# Editing a minibinder against a DUF1653 domain-containing protein from Bacillota

Target sequence: MARIRIIKKNDEFNSEYDIGDIFEITGTWYGGVHITGKSGIPVSLDKDEYMELDTEPEPDDEENKEPDEENAEPGGETAGEKTGERAPKRDIRAGDIVRHFKREWVSQETSEYLYKVLAFAQHTETGERLVIYQALYAPFKICARPYAMFMSLVDREKYPDVKQTYRFEKLEV

Starting binder: GEKQLERIVYRNFEKMARSKNEKDMIFFYLILKEHYPKEIVTKQIYEFKREKPKLYESSAKKYFEELLSQ

Predicted structure:
Amino acid sequence: MARIRIIKKNDEFNSEYDIGDIFEITGTWYGGVHITGKSGIPVSLDKDEYMELDTEPEPDDEENKEPDEENAEPGGETAGEKTGERAPKRDIRAGDIVRHFKREWVSQETSEYLYKVLAFAQHTETGERLVIYQALYAPFKICARPYAMFMSLVDREKYPDVKQTYRFEKLEV
Amino acid sequence: GEKQLERIVYRNFEKMARSKNEKDMIFFYLILKEHYPKEIVTKQIYEFKREKPKLYESSAKKYFEELLSQ
């Protein structure tokens, strides 16, 4: 994983990082990199605040996937009967950013079809499990969708050219 | 203290307002919404608008207004 050492503080009083600290890079922005600060608050470092360190080999994406993600499916369907292939990792949690498959058809310069997962809820009258999520594009609508629908595969008969496997997939930031 | 926190918030507004793409704007918007007291964020939006009106009127204006509507 790529790592940096803090060599300068442009935010002199920010307690989230100190000179000499080592952080892992969690993402990029136009002026440098993001890190997770000491208390868990994201910090956006300017390029002059850090030096990149020699990194260990990056993990292989295929080897990071877990084999059993589908065995908790609410619809009763098994991954073995649908395919012999293991599905992508599905540990979507509150706070994660996800993309809807229709994002493939819009400019990647916008936040259209990006959402933040806010919570997992239970409908008090029906018992139905819901995903509560918020659009990251105007008007920032808060939505609820049945968990099974949120976690479901893209309909390949309707959308044969979509490259994304699931209707919503976790965005690594 | 409070002055240090106000400075950090103000600098994040500068980064948000200077962003060239929506991904960066949203990242700063979420940091400001989720990790800083609303009273400080609101105060600093008004200060930013007064001191840097052209940056306030940038493509990030919708995010400044969304933070005020919280």

All structures and effects on binding are a computational model's presumably reasonable guesses, not measurements.

## Trial 1: Ile8Met, Lys15Gln, Arg18Ala

In the binder's first helix, Ile8 rests against target Asn14. Lys15 lies on target Trp29 and hydrogen-bonds to Tyr30 and the Ser44 backbone, while Arg18 grazes Tyr30.

The variant is predicted to bind far more weakly than the start, which remains the current lead. No reliable pose emerges; glutamine may lack the reach or charge that lysine supplies.

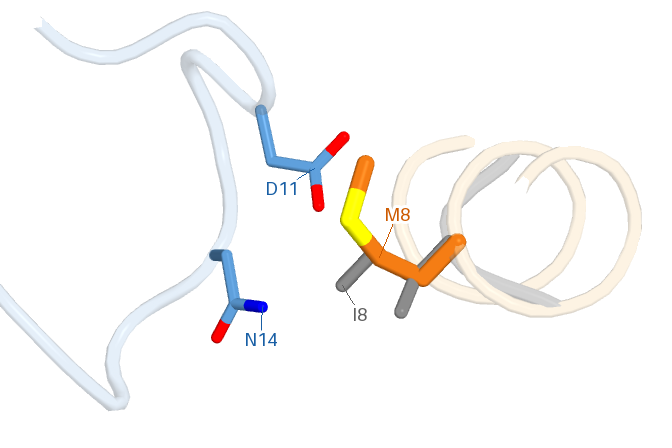
Ile8Met overlaid on the earlier pose near target Asp11 and Asn14, with the old side chain gray, the new orange and target residues blue. The close-ups each come from a single predicted structure, whose polar contacts are dashed; the text goes by what most predictions agree on, which may be fewer bonds.

## Trial 2: Arg11Gln, Glu22Leu, Phe28Leu

Binder Arg11 touches target Asn10 and forms salt bridges with Asp11 and Asp46. In the binder's second helix, Glu22 meets target Thr110 and Ser111, and Phe28 meets target Trp29 and Ser44.

Predicted affinity is much lower. The binder cannot be placed confidently, plausibly because it loses both charge pairing and aromatic packing.

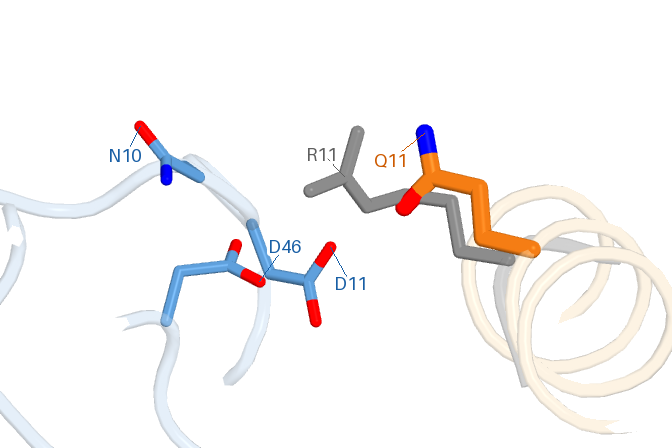
Arg11Gln overlaid on the earlier pose, with target Asn10, Asp11 and Asp46.

## Trial 3: Arg11Lys, Phe27Leu

Lysine preserves the charge that binder Arg11 offers the target's aspartates, while leucine replaces Phe27, which leans on target His34.

This pair is predicted to bind much more weakly. With no dependable pose, the cause could be the loss of arginine's branched hydrogen-bonding group, the ring, or both.

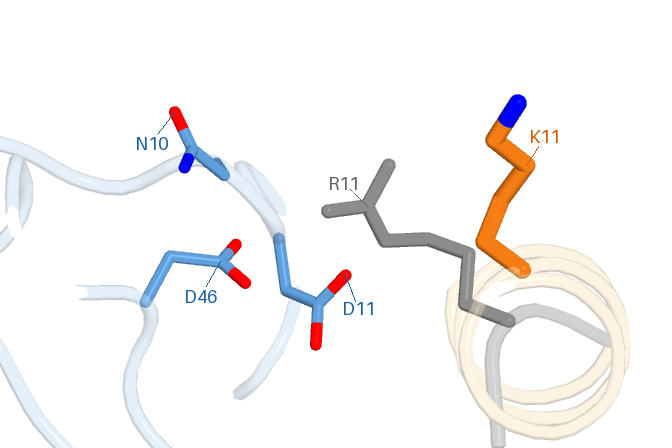
Arg11Lys overlaid on the earlier pose, with target Asn10, Asp11 and Asp46.

## Trial 4: Ser19Asp, Glu22Gln, Phe28Leu

Binder loop residue Ser19 touches target Tyr30. It changes along with Glu22, beside target Thr110 and Ser111, and Phe28, beside target Trp29 and Ser44.

Predicted affinity is far lower, and the pose is uncertain. Phe28Leu, shared with trial 2, is a suspect, though never tested alone.

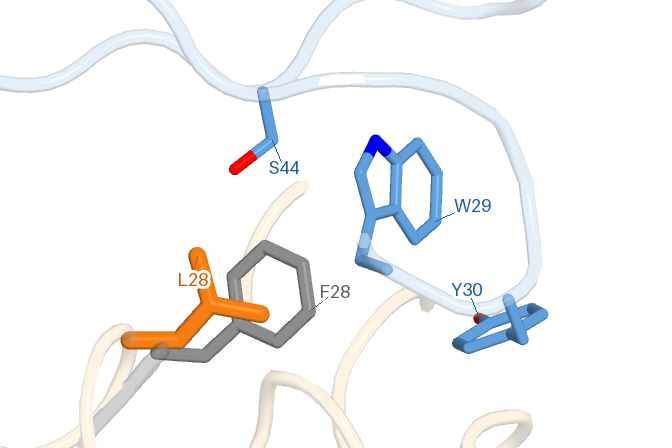
Phe28Leu overlaid on the earlier pose, with target Trp29, Tyr30 and Ser44.

## Trial 5: Glu22Pro, Glu34Phe

The binder's second helix gives up Glu22, which contacts target Thr110 and Ser111, and Glu34, which pairs with target Lys116.

The result is predicted to bind more weakly, so the start remains the current lead. Pro22 touches target Glu109, and Phe34 lies against Lys116, where packing may not repay the lost salt bridge.

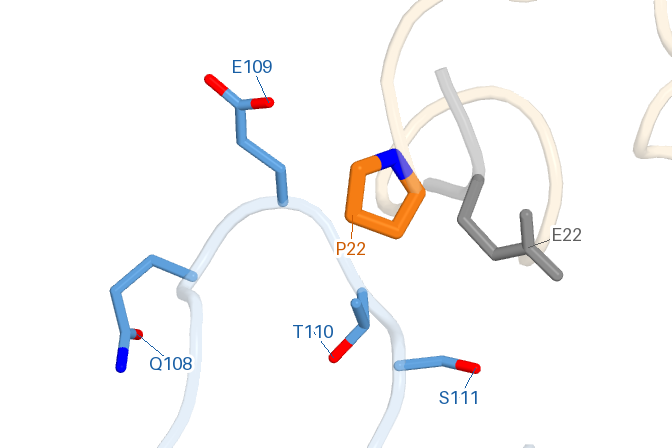
Glu22Pro with target Gln108, Glu109, Thr110 and Ser111.

## Trial 6: Gln4Ser, Phe27Tyr, His35Tyr

Binder Gln4 sits against target Phe13, Phe27 against target His34, and loop residue His35 against target Ile41 and Pro42.

Predicted to bind far more tightly, this variant becomes the current lead. The tyrosines keep their predecessors' partners, Ser4 only brushes Phe13, and binder Arg11 loses its bridge to target Asp46. These contacts do not explain the gain.

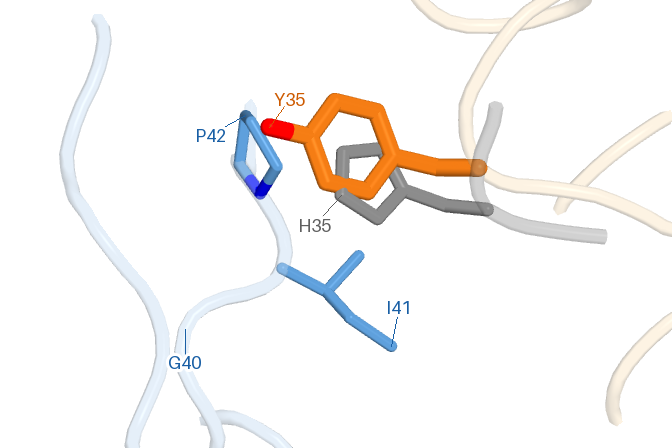
His35Tyr with target Gly40, Ile41 and Pro42.

## Trial 7: Ile31Leu, Tyr36Trp

Binder Ile31, in the second helix, presses on target Pro42, while loop residue Tyr36 skims target Ile41 and Pro42.

Predicted affinity falls far below the current lead's. Leu31 still meets Pro42 and Trp36 grazes Ile41, so the contacts reveal little; altered branching or added bulk may fit poorly.

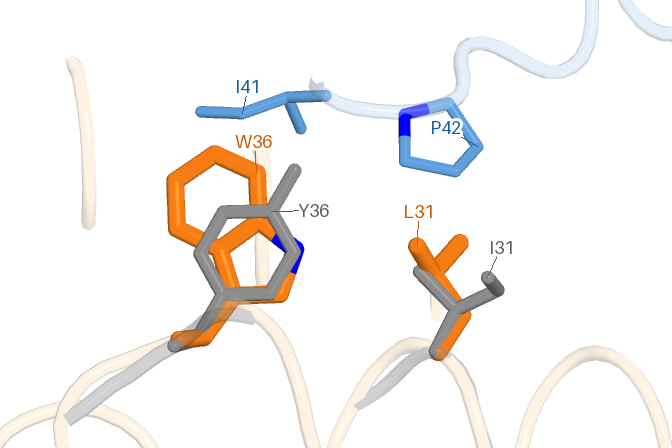
Ile31Leu and Tyr36Trp with target Ile41 and Pro42.

## Trial 8: Arg18Tyr, Ile31Phe

Aromatic rings replace binder Arg18, now resting on target Tyr30, and Ile31, on target Pro42.

The variant is predicted to bind far more weakly. It has no trustworthy pose, but phenylalanine may be too large beside Pro42.

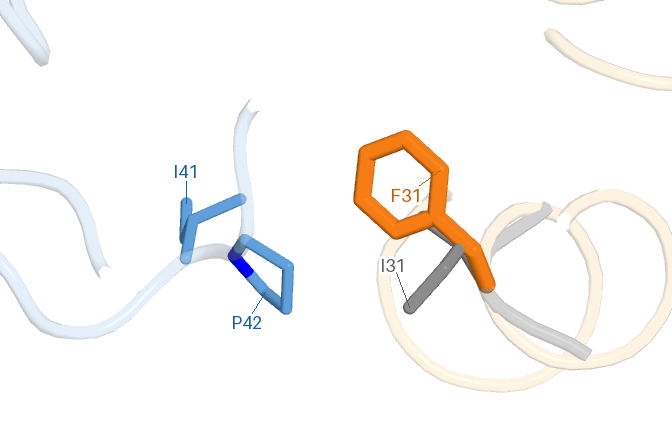
Ile31Phe overlaid on the earlier pose, with target Ile41 and Pro42.

## Trial 9: Arg7Ser, Ile31Val, Glu66Leu

Binder Arg7 lies on target Phe13 and Ile31 on target Pro42. Glu66, in the binder's fifth helix, has no consistent partner.

Predicted affinity is higher, making this the current lead. In a shifted pose, Ser7 retains Phe13, Val31 meets target Pro42 and Val173, and Leu66 reaches target Lys116. Binder Ser4 settles on Phe13, and Arg11 regains target Asp46. A compact, beta-branched residue may suit position 31, consistent with the leucine and phenylalanine variants, although no edit is isolated.

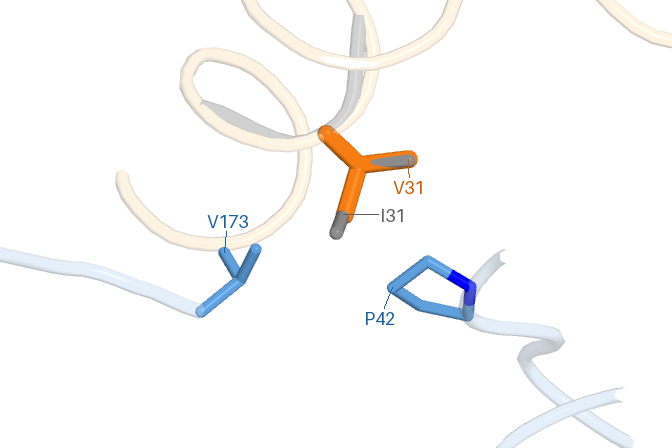
Ile31Val with target Pro42 and Val173, the old binder overlaid on the new pose.

## Trial 10: Ser4Asn, Lys15Gln, Tyr63Asp

Binder Ser4 touches target Phe13, Lys15 engages target Trp29, Tyr30 and Ser44, and Tyr63 just reaches target Ser111.

Much lower predicted affinity follows, without a reliable pose. Lys15Gln recurs from trial 1, strengthening the suspicion that this lysine matters.

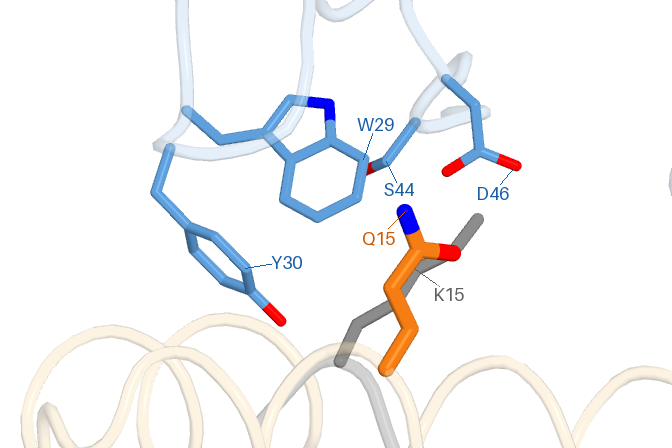
Lys15Gln overlaid on the earlier pose, with target Trp29, Tyr30, Ser44 and Asp46.

## Trial 11: Phe13Leu, Tyr36Phe

The binder's own Phe13 makes no lasting target contact, and its Tyr36 lightly touches target Ile41 and Pro42.

The pair is predicted to bind more tightly and joins the current lead. Leu13 stays off the interface, while Phe36 packs against Ile41, perhaps suiting that nonpolar neighbor better without a hydroxyl. Binder Ser4 and Arg11 gain hydrogen bonds to target Ser15 and Asn10, respectively, although some packing and the bridge to target Asp46 disappear. Either edit could be responsible.

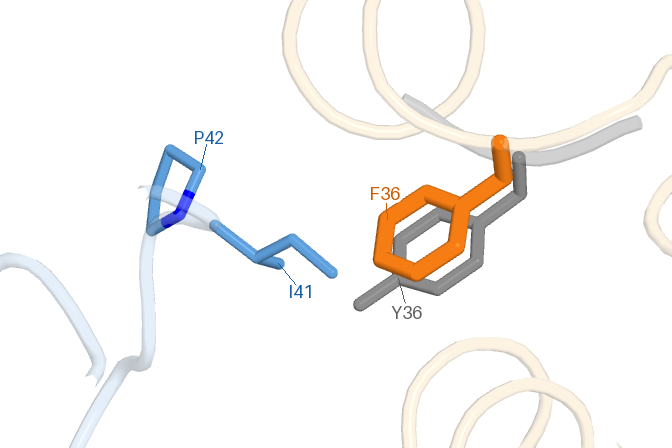
Tyr36Phe with target Ile41 and Pro42.

## Trial 12: Phe28Tyr, Lys62Tyr, Tyr63Thr

Binder Phe28 contacts target Trp29 and Ser44. Binder Lys62 hydrogen-bonds to the backbone of target Leu136, a residue that Tyr63 rests against.

Predicted affinity is lower. Tyr28 hydrogen-bonds to Ser44 but leaves Trp29, Tyr62 turns to target Gln134 and Phe140, and Thr63 disengages. The new contacts apparently fail to replace those with Trp29 and Leu136.

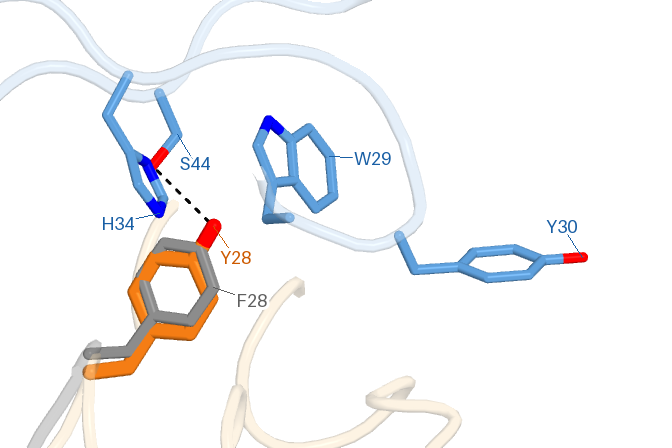
Phe28Tyr with target Trp29, Tyr30, His34 and Ser44.

## Trial 13: Leu5His, Phe28Tyr, Gln70Arg

Binder Phe28, on target Trp29 and Ser44, now changes with Leu5, which grazes target Ile41, and Gln70, which grazes target Ala94 and Gly95.

This combination is predicted to bind far more weakly. The pose shifts, His5 remains marginal, and Arg70 finds no stable partner. Tyr28 again trades Trp29 packing for a Ser44 hydrogen bond, suggesting that the hydroxyl is unwelcome.

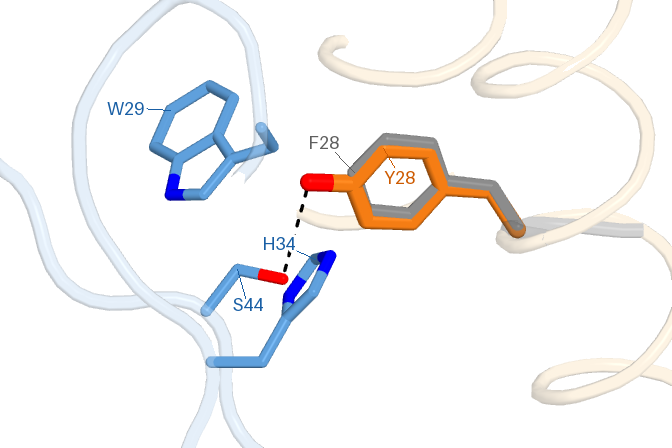
Phe28Tyr with target Trp29, His34 and Ser44, the old binder overlaid on the new pose.

## Trial 14: Tyr29Gln, Leu30Ile, Lys62Thr

Binder Tyr29 covers target Ile97 and hydrogen-bonds to the Gly95 backbone. Leu30 nestles against target Leu171, Glu172 and Val173, and Lys62 bonds to target Leu136.

The edits lower predicted affinity. None of the replacements keeps a steady contact, and binder Tyr27 and Val31 lose target Val173. Shorter or differently branched side chains probably cannot reach this surface.

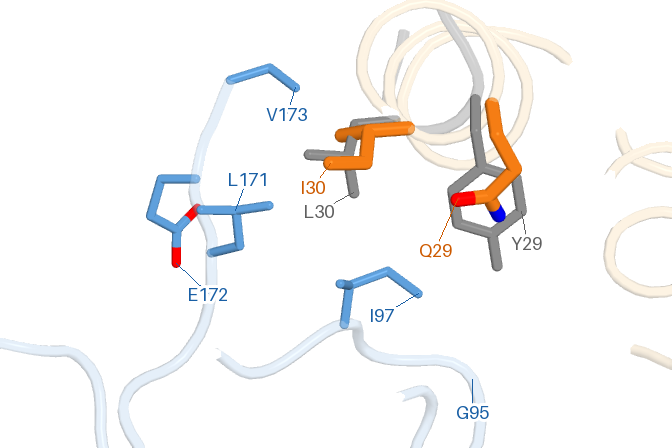
Leu30Ile and Tyr29Gln with target Gly95, Ile97, Leu171, Glu172 and Val173.

## Trial 15: Arg11Ser, Tyr29Val, Leu30Tyr

Binder Arg11 holds target Asn10 and Asp11, Tyr29 meets target Gly95 and Ile97, and Leu30 lies along the target's last residues.

The variant is predicted to bind much more weakly and cannot be positioned reliably. Removing a salt bridge while disturbing nonpolar packing may weaken separate parts of the interface together.

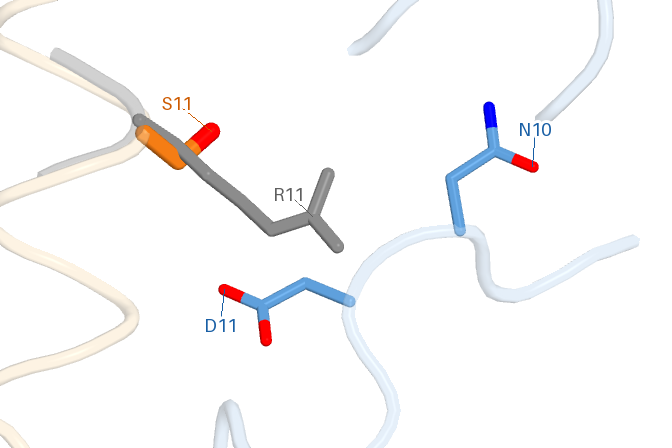
Arg11Ser overlaid on the earlier pose, with target Asn10 and Asp11.

## Trial 16: Lys3Ile, Ser19Leu, Asp24Ile

Binder Lys3 touches target Phe13, and Ser19 touches target Tyr30. Binder Asp24 sits against target Trp29 and Tyr30, hydrogen-bonding to the latter's backbone.

Predicted affinity is far lower, with no convincing pose. One possible cause is that isoleucine's side chain cannot replace aspartate's hydrogen bond.

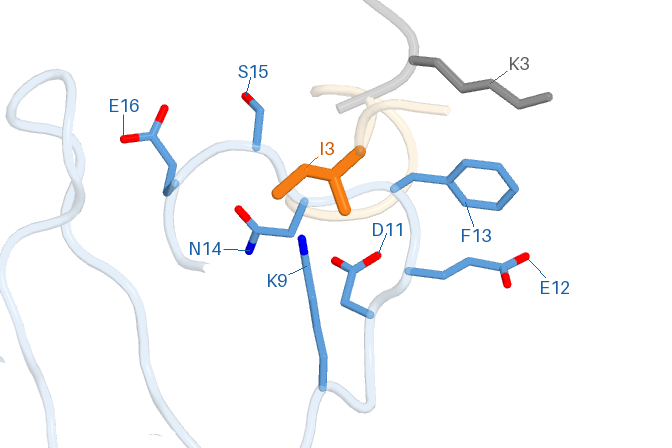
Lys3Ile overlaid on the earlier pose, with target Phe13 and neighbors including Glu12 and Asn14.

## Trial 17: Ser7Asn, Arg11Lys, Ser19Ile

Binder Ser7 hydrogen-bonds to target Asp11 and touches Phe13. Arg11 bonds to target Asn10 and Asp11, and Ser19 abuts target Tyr30.

Here the binder is predicted to bind far more weakly. In a shifted pose, Asn7 keeps Asp11 but loses Phe13, Lys11 merely touches Asp11, and Ile19 moves to target Trp29. As in trial 3, charge alone seems insufficient at binder position 11.

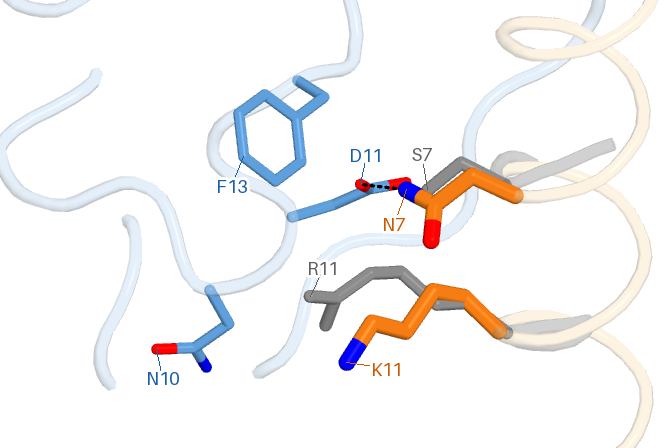
Arg11Lys and Ser7Asn with target Asn10, Asp11 and Phe13, the old binder overlaid on the new pose.

## Trial 18: Ser4Glu, Tyr35His, Leu66Glu

Binder Ser4 hydrogen-bonds to target Phe13 and Ser15. The other edits restore starting residues at Tyr35, on target Pro42 and Val173, and Leu66, on target Lys116.

Predicted affinity is much lower, so the current lead stands. The pose moves: Glu4 still bonds to Ser15, but His35 loses Val173 and Glu66 turns to target Phe140. Binder Lys3 and Ser7 leave Phe13, so lost packing may contribute.

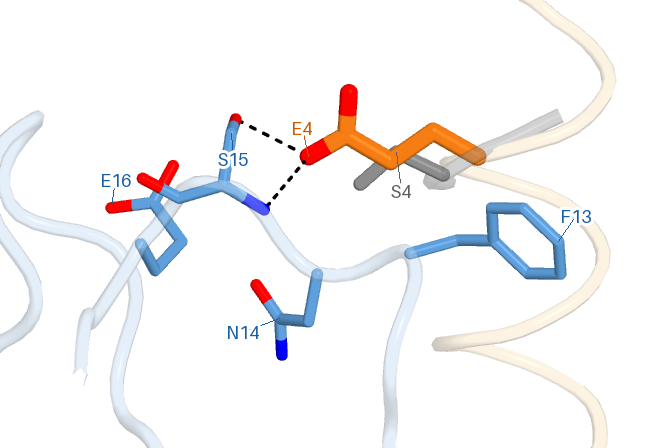
Ser4Glu with target Phe13, Asn14, Ser15 and Glu16, the old binder overlaid on the new pose.

## The final design and what the predictions favor

The best design comes from trial 11 and is predicted to bind far more tightly than the start, with a confidently modelled interface. It carries Gln4Ser, Arg7Ser, Phe13Leu, Phe27Tyr, Ile31Val, His35Tyr, Tyr36Phe and Glu66Leu.

Final binder: GEKSLESIVYRNLEKMARSKNEKDMIYFYLVLKEYFPKEIVTKQIYEFKREKPKLYESSAKKYFELLLSQ

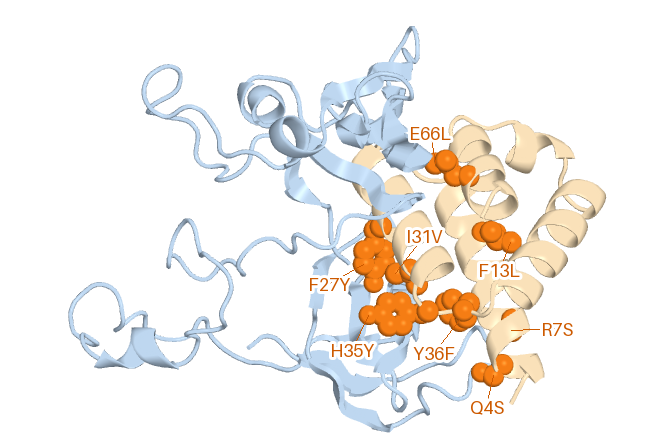
The final complex, with the target pale blue, the binder pale orange and side chains differing from the start as orange spheres.

Because edits always come in groups, individual preferences are inferences. Along the binder's first helix, the predictions favor small serines at 4 and 7 beside target Phe13, arginine at 11 for target Asn10 and Asp11, and lysine at 15. That lysine joins binder Ser19, Asp24 and Phe28 around target Trp29 and Tyr30.

Further along, they favor closely fitted packing: binder Tyr27 on target His34, and compact Val31 with aromatic Tyr35 and Phe36 over target Ile41, Pro42 and Val173. Binder Tyr29 suits target Ile97, and Leu30 suits the target's C-terminal residues. In the binder's fifth helix, Lys62 and Tyr63 hold target Leu136, while Leu66 meets target Lys116.

The predictions disfavor replacing binder Arg11 or Lys15, enlarging Ser4 or Ser19, putting leucine or tyrosine at 28, and putting leucine or phenylalanine at 31. Even conservative substitutions deserve caution at these positions.